Design review of a minibinder against FMN reductase

The target is an FMN reductase from the Terrabacteria group, possibly a single domain of it: MKKILFIVGSLRQNSFNKQLSEFVAKELKGKAEVSYLDYSKLPLMNQDIERDDLQVIQEIRKQIKEADLLWVFSPIYNKNMPGGLKNLFDWLSRSLDKNNPKGESAIHNKKVTVSSVGAGGFDYLFDSFTDLLKFIRTNVVGEFSDIPINPEAWNTGNITLSPESIHKIEKQISAVLEN

The starting design is a minibinder of 68 residues: MRRFFVQDGDGYVEVTEEEYIQALADDMDGVNDEFIGFDADEPFFREFLKQVIDDKVNAGETELLLPL

Predicted starting complex, target first:
């Protein structure tokens, strides 16, 4: 059974992108093993601390290596990914071989896909992810899903997926399970 | 013809479409931090706001009320 690691870019409780991840996890029940990456304690990438054997990055790298696929659920902050998510990928891009800066990282050739709940601007986010994920040598899977928020969610705090959005997610799930 | 209203106290005040769009953008920006860096002058967010309006019209609303 595939091991899929979910990475939610918004850290707030009950975020819309967390809710989307919960819908996807429900659809994957019995088809894949889903777990969530906790990267909330990861310090800002700083070369002065990179070699300090920090347990937080060691545990994160272990989870990344054990996963068959990473599924990123990201909001759009200022036409881009959230800073915490960027920081995670900055750490994950680093060579595991201190003597070879072009060596393999924990994320090398890792399958990755992206979904986003938002109010538009998805192309800015997805272009940034495509450039980043290609540059750090990951293997992108499926089409990224752009999920428009229903306006009622402002007041209810809960997203409602349109039939079109559900179709996008189901197509993305099929691609994830076939690869 | 579409008519636009924004809540003011216990009632509603008729506004222009542009004023309604701006009020809608301000309401969304102030309530949900999932929308960082969105305002009515950004073309993609403006397109989304117009879609919200169009959805209400397609549902049969001819007087669009924005509760605040």
């Amino acid at each position: 059974m595939k091991k899929i690691l979910f990475i939610v870019g918004s850290l707030r409780q009950n975020s819309f992108n967390k809710q989307l991840s919960e819908f996807v996890a429900k659809e994957l029940k019995g088809k894949a093993e889903v777990s969530y990456l906790d990267y909330s304690k990861l310090p800002l990438m700083n070369q002065d601390i990179e070699r300090d054997d920090l347990q937080v990055i060691q545990e994160i790298r272990k989870q990344i290596k054990e996963a068959d696929l990473l599924w990123v659920f990201s909001p759009i902050y200022n036409k881009n990914m959230p800073g915490g998510l960027k920081n995670l990928f900055d750490w994950l891009s680093r060579s595991l071989d201190k003597n070879n800066p072009k060596g393999e990282s924990a994320i090398h050739n890792k399958k990755v896909t992206v979904s986003s709940v938002g109010a538009g601007g998805f192309d800015y986010l997805f272009d940034s992810f495509t450039d980043l994920l290609k540059f750090i040598r990951t293997n992108v899977v499926g089409e990224f899903s752009d999920i428009p928020i229903n306006p009622e969610a402002w007041n209810t705090g809960n997203i409602t997926l349109s039939p079109e959005s559900i179709h996008k997610i189901e197509k993305q799930i099929s691609a994830v399970l076939e690869n | 013809m579409r008519r636009f209203f924004v809540q003011d106290g216990d009632g509603y005040v008729e506004v222009t479409e542009e004023e309604y769009i701006q009020a809608l953008a301000d309401d969304m920006d102030g309530v949900n931090d999932e929308f960082i860096g969105f305002d009515a002058d950004e073309p993609f967010f403006r397109e989304f706001l117009k879609q919200v309006i169009d959805d209400k019209v397609n549902a049969g609303e001819t007087e669009l009320l924005l509760p605040l």

The site on the target is built mostly from loops. One stretch runs through Ser10, Arg12 and Ser15 into a helix at Phe16 and Asn17, and another spans Pro75 to Lys79. A strand carrying Gly118 and Ala119 leads into a loop at Gly120 and Gly121, followed by helical Tyr124. Ile149 and Asn150 lead into a helix bearing Pro151, Glu152 and Trp154. All structures and outcomes here are computed predictions, so experiments might show something different.

Each variant is made from the best design so far, called the incumbent, and is compared with it. The starting design is the first incumbent, and it has no reliably modelled position on the target.

When the swaps Gly37 to Glu and Phe45 to Thr are introduced into the incumbent, predicted binding is weakened. Binder position 37 is in a loop and position 45 is in the second helix. Neither design docks convincingly, so contacts offer no explanation. Losing glycine may restrict the loop, and threonine is smaller and less suited to a helix than phenylalanine, but the effects cannot be separated. Both swaps are dropped.

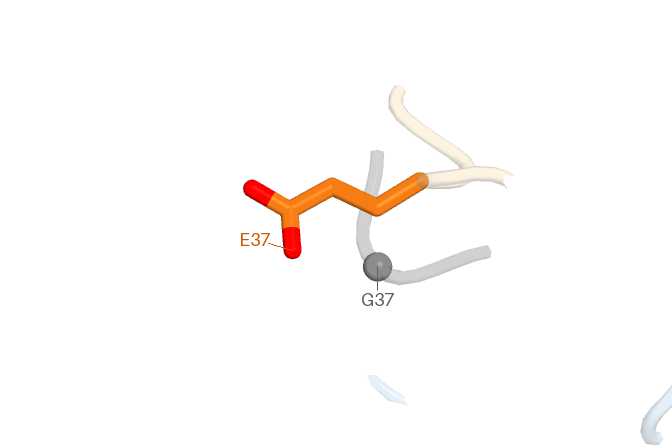
Gly37 to Glu, with the old binder laid onto the new pose, shows the old side chain in gray and the new in orange, while target residues, blue in close-ups, are too distant to be drawn. Here and below, any dashes link polar atoms that lie close in one sampled model; the text goes by what most predictions agree on, which may be fewer bonds.

The Phe48 to Glu variant's affinity for the target is estimated to be lower than that of the incumbent. The swap puts a charge in place of an aromatic ring on the binder's second helix. The placement is uncertain before and after, so a need for hydrophobic surface here is only an inference from chemistry. Phe48 stays.

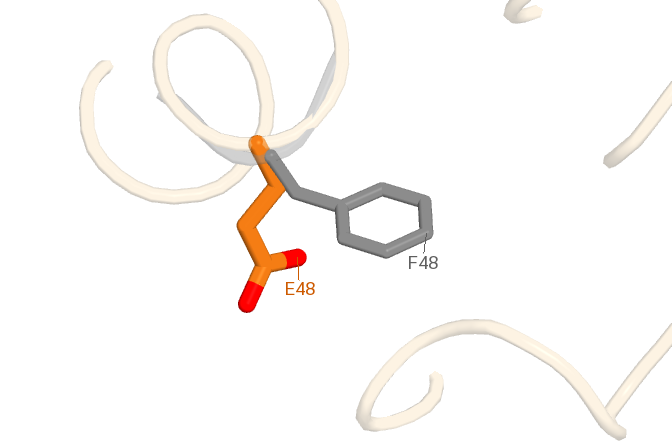
Phe48 to Glu is shown with the old binder laid onto the new pose and no target residue near enough to draw.

Under Asp33 to Glu and Glu34 to Met, the predicted affinity of this binder moves downward. These neighbours sit in the binder's loop, where one acid grows longer and the other gives way to an uncharged side chain. There is no dependable pose to show which change matters, and neither is kept.

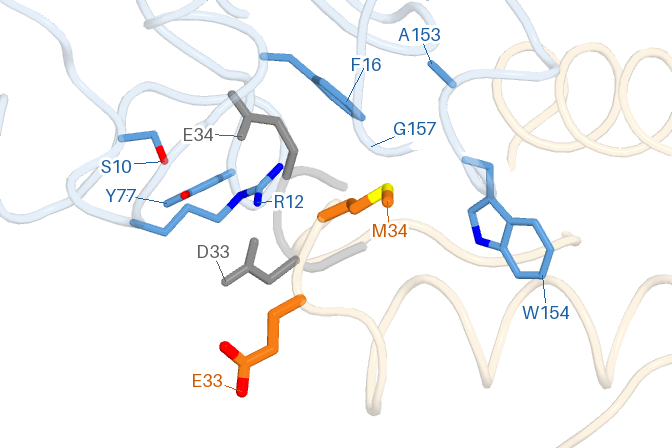
Glu34 to Met and Asp33 to Glu are shown with target Ser10, Arg12, Phe16, Tyr77 and Trp154 among the residues drawn.

The pairing of Asp33 to Gln with Gly37 to Asn is flagged in the prediction as probably looser than the incumbent. The binder's loop gives up a negative charge and a flexible glycine together. Either could be costly, but the modelled complex is too uncertain to say, and the starting design remains the incumbent.

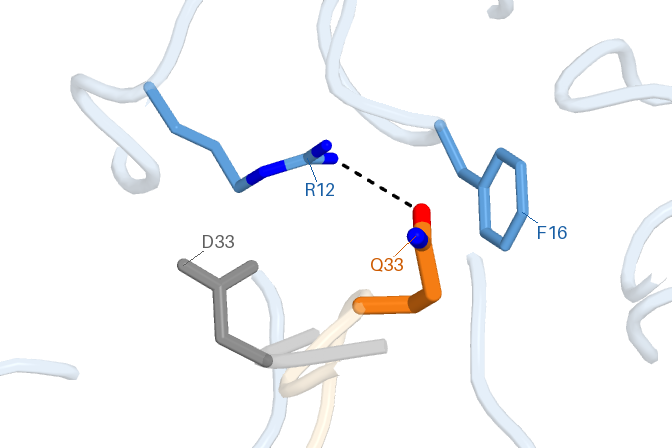
Asp33 to Gln is shown with target Arg12 and Phe16.

For Glu34 to Met alone, computed affinity is diminished versus the incumbent. This isolates one half of the earlier pair and shows that the methionine is unfavorable even with binder Asp33 intact. Again no contacts can be trusted, although the result suggests that the carboxylate at binder position 34 supplies something a nonpolar chain cannot. Glu34 stays.

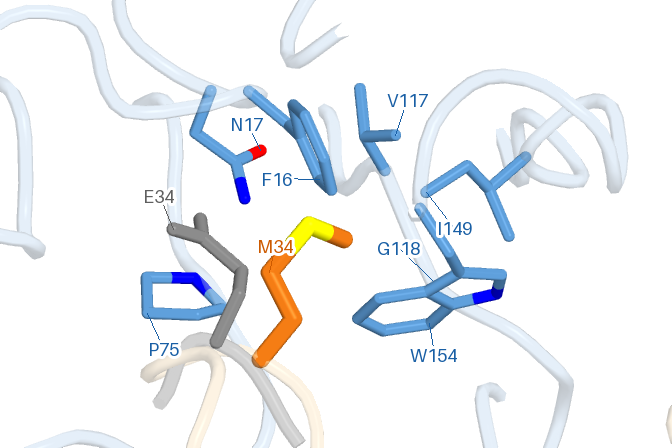
Glu34 to Met is shown with target Phe16, Asn17, Pro75, Val117, Gly118, Ile149 and Trp154.

In terms of predicted binding, Phe35 to Leu with Phe45 to Asp is a step backward from the incumbent. The binder loses an aromatic ring from its loop and another from its second helix, and still finds no settled position. Both variants that make position 45 polar fare worse, which fits a hydrophobic role, but each carries a second swap that could be responsible. The pair is discarded.

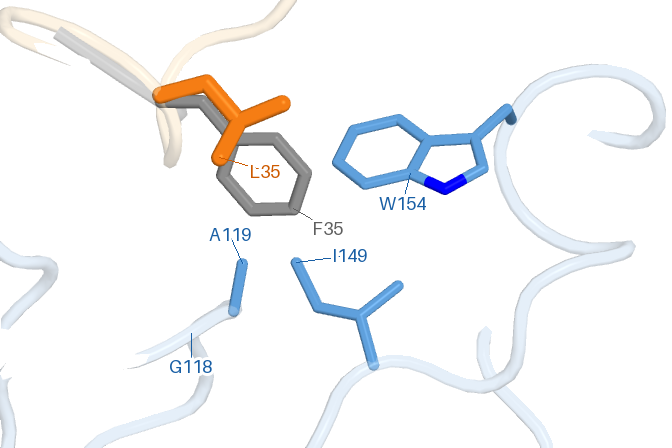
Phe35 to Leu is shown with target Gly118, Ala119, Ile149 and Trp154.

When Phe38 to Val is introduced into the incumbent, modelled binding is left essentially unchanged. The phenylalanine in this binder loop has no reliable placement, and the valine keeps no consistent contact with the target. A plain ring apparently offers little here over a smaller hydrophobic group. The incumbent is unchanged.

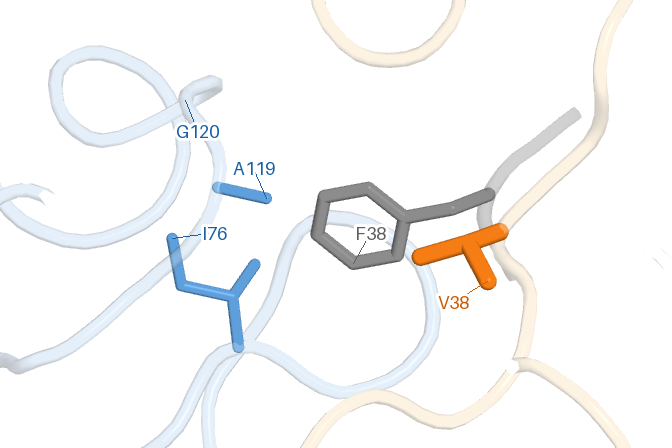
Phe38 to Val is shown with target Ile76, Ala119 and Gly120.

The Phe38 to Tyr variant's affinity is estimated to be higher than that of the incumbent. The binder now takes a definite position, with Tyr38 resting against target Ala119 and hydrogen bonding to the backbone of target Gly120. Tyrosine differs from phenylalanine only by a hydroxyl, which valine also lacks, so that group is the likely source of the gain. Glycine leaves its backbone accessible, and a ring with a polar tip can reach it while covering the neighbouring alanine. This variant becomes the incumbent.

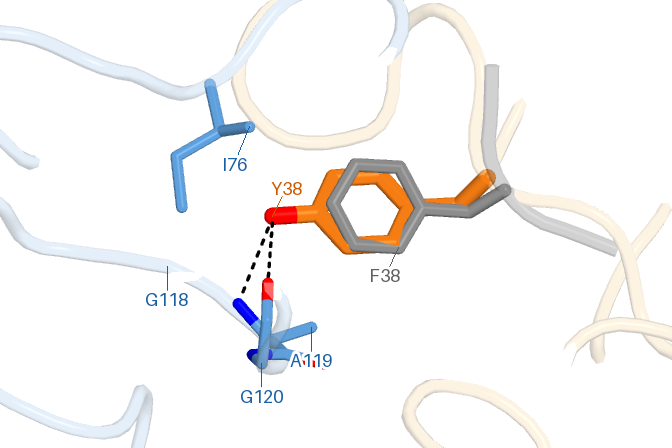
Phe38 to Tyr is shown with target Ile76, Gly118, Ala119 and Gly120.

Under Val52 to Glu, predicted affinity moves sharply downward. In the incumbent, Val52 on the binder's second helix lies against target Pro151, whereas the variant can no longer be placed with confidence. A carboxylate is probably a poor partner for the nonpolar proline ring, and target Glu152 next door may add repulsion. Val52 stays.

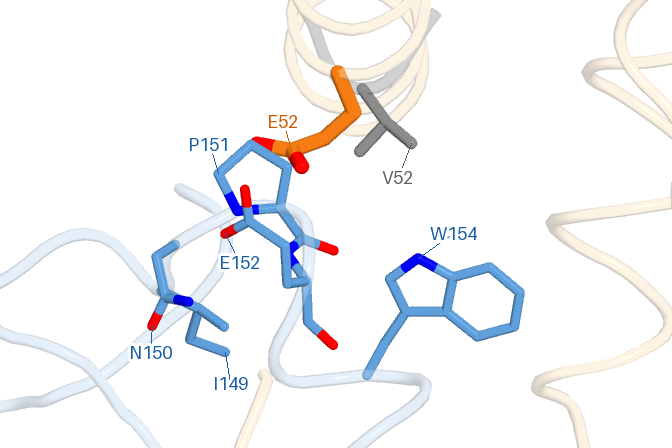
Val52 to Glu, with the variant laid onto the earlier design's pose, is shown with target Ile149, Asn150, Pro151, Glu152 and Trp154.

The combination of Val31 to Trp and Glu42 to Tyr is flagged in the prediction as probably far looser than the incumbent. Before the swaps, Val31 on the binder's first helix touches target Trp154, and binder loop residue Glu42 forms a salt bridge with target Lys79. Afterward there is no trustworthy pose. The bulky indole may crowd the target's tryptophan, and tyrosine cannot replace the charge that pairs with the lysine, but either swap could account for the loss. Neither is carried forward.

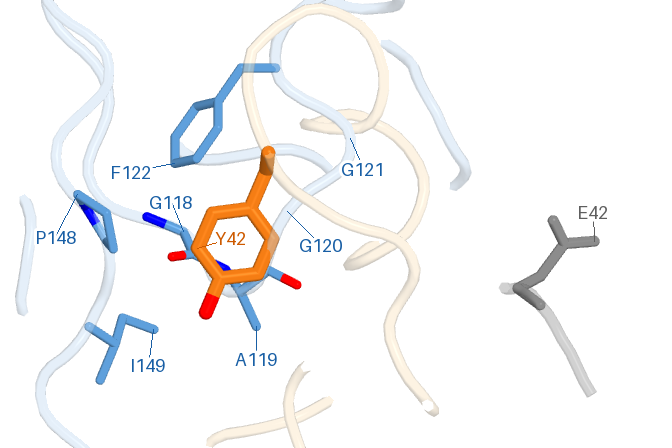
Glu42 to Tyr, with the variant laid onto the earlier design's pose, is shown with target Gly118 through Phe122, Pro148 and Ile149.

For Asp33 to Trp, computed affinity is greatly diminished versus the incumbent. Binder Asp33 sits against target Arg12 and forms a salt bridge with it, and with tryptophan there the docking becomes uncertain. The likely reading is that this spot suits a short acid. The earlier glutamate and glutamine variants are consistent with that, though both include another swap. Asp33 stays.

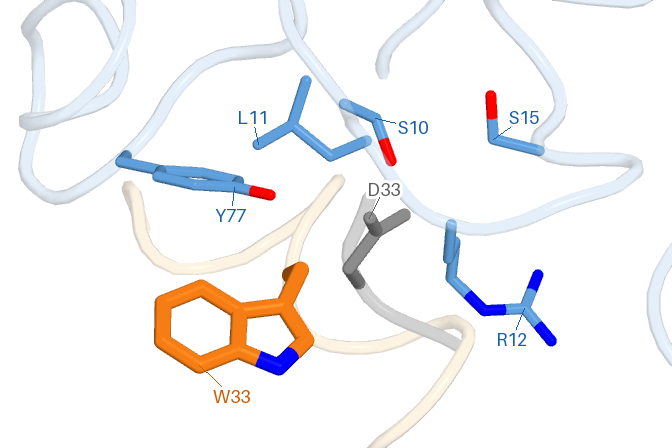
Asp33 to Trp is shown with target Ser10, Leu11, Arg12, Ser15 and Tyr77.

In terms of predicted binding, Gly30 to Arg is an improvement over the incumbent. Neither residue holds a lasting contact with the target from this position on the binder's first helix, so direct contacts do not explain the gain. Elsewhere, binder Asp33 gains a hydrogen bond to target Ser10 and binder Gln51 settles against target Pro151. Less favorably, binder Asp55 comes near the like charge of target Glu152, and binder Phe44 loses contact with target Lys79. Replacing glycine may steady the helix and the loop that follows it. Arg30 joins Tyr38 in the incumbent.

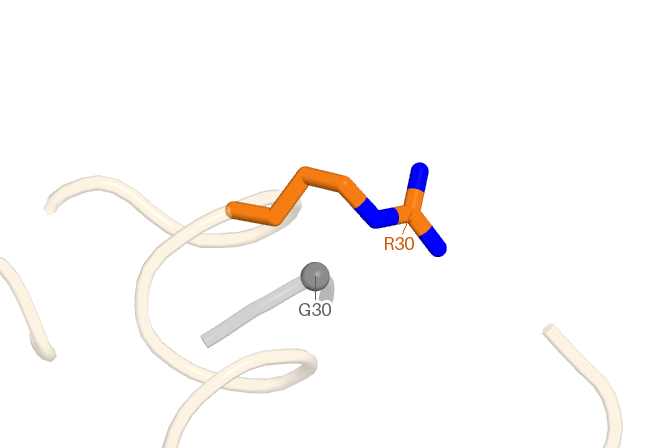
Gly30 to Arg is shown with no target residue near enough to draw.

When Ile36 to Gln and Gln51 to Met are introduced together, predicted binding stays about the same. Binder loop position 36 keeps its contact with target Tyr77 and its backbone-to-backbone hydrogen bond with target Asn78, and the glutamine adds a further hydrogen bond to that asparagine. On the binder's second helix, Met51 meets target Pro151 as Gln51 does. Meanwhile, binder Asp33 loses its hydrogen bond to target Ser10 and its packing against target Arg12. The gains and losses may cancel, and neither swap is adopted.

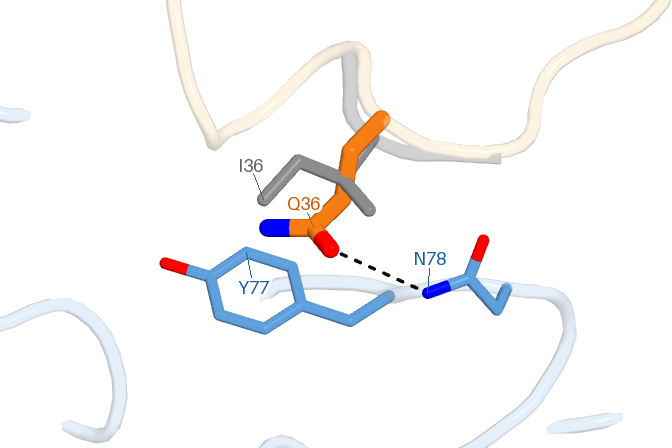
Ile36 to Gln is shown with target Tyr77 and Asn78.

The Asp27 to Lys variant's affinity is estimated to be higher than the incumbent's. Asp27, on the binder's first helix, only grazes target Trp154, while the lysine lies properly against it. Lysine's long hydrocarbon stem probably suits the indole better than a short carboxylate does, and its positive charge may also be favorable near the aromatic face. Binder Tyr38 additionally gains packing against target Gly120. Lys27 is carried forward.

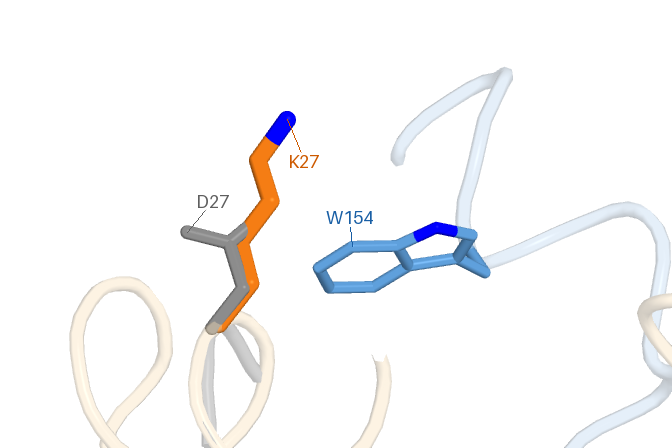
Asp27 to Lys is shown with target Trp154.

Under Phe44 to Tyr and Asp55 to Val, the modelled affinity of this binder moves upward. Both positions are on its second helix. Tyr44 keeps the phenylalanine's contacts with target Gly120 and Gly121 and also reaches target Tyr124. Asp55 touches target Glu152 with their negative charges close together, whereas Val55 keeps the contact, removes the charge and extends to target Pro151. Broader packing and relief of repulsion are both plausible causes, and no variant separates them. Both swaps enter the incumbent.

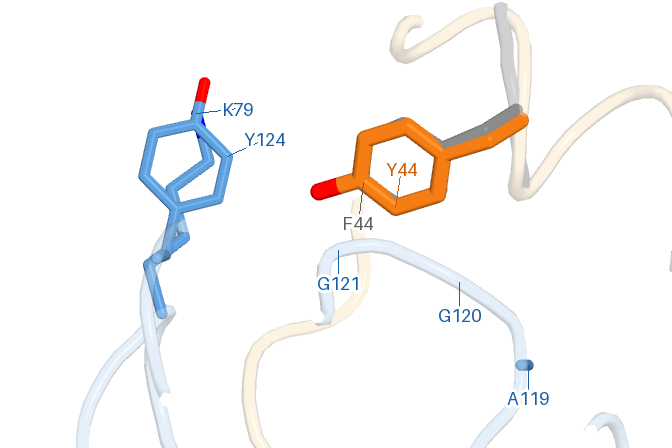
Phe44 to Tyr is shown with target Lys79, Ala119, Gly120, Gly121 and Tyr124.

The best design overall carries Asp27 to Lys, Gly30 to Arg, Phe38 to Tyr, Phe44 to Tyr and Asp55 to Val. It is predicted to bind far better than the start, with a confidently modelled interface. Its sequence is: MRRFFVQDGDGYVEVTEEEYIQALADKMDRVNDEFIGYDADEPYFREFLKQVIDVKVNAGETELLLPL

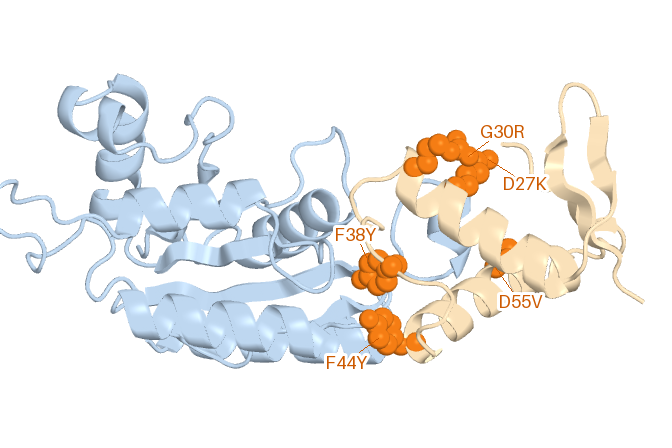
The whole final complex is shown with the target in pale blue, the binder in pale orange and the side chains that differ from the start as orange spheres.

The predictions favor a binder whose loop brings acids to the polar region around target Arg12. Binder Asp33 and Glu34 both form salt bridges with that arginine, and binder Asn32 hydrogen bonds to it. Asp33 also hydrogen bonds to target Ser10 and Tyr77, and Glu34 to the backbone of target Phe16 and Asn17. Further along the binder's loop, Phe35 fits among target Phe16, Ala119, Ile149 and Trp154, position 36 pairs its backbone with target Asn78, and Glu42 meets the charge of target Lys79. At binder position 38, tyrosine is favored over phenylalanine or valine, apparently because it can bond to the target backbone at Ala119 and Gly120.

From the helices, the predictions favor mostly nonpolar contact. Binder Leu24, Lys27, Met28 and Val31 gather around target Trp154, with lysine preferred to aspartate at 27, while arginine is preferred to glycine at 30 without any steady contact. Binder Tyr44, Phe45 and Phe48 cover the target surface around Ala119, Gly121, Tyr124 and Ile149, and binder Phe48, Gln51, Val52 and Val55 surround target Pro151. Support for binder positions 24, 28 and 32 comes from the modelled structure alone.

The clearest things to avoid in the binder, by these predictions, are an acid at 48 or 52, tryptophan at 33 and methionine in place of the acid at 34. Paired swaps give less certain warnings against bulk at 31, losing the rings at 35 and 45, replacing Gly37, removing the charge at 42 and leaving an acid at 55 beside target Glu152.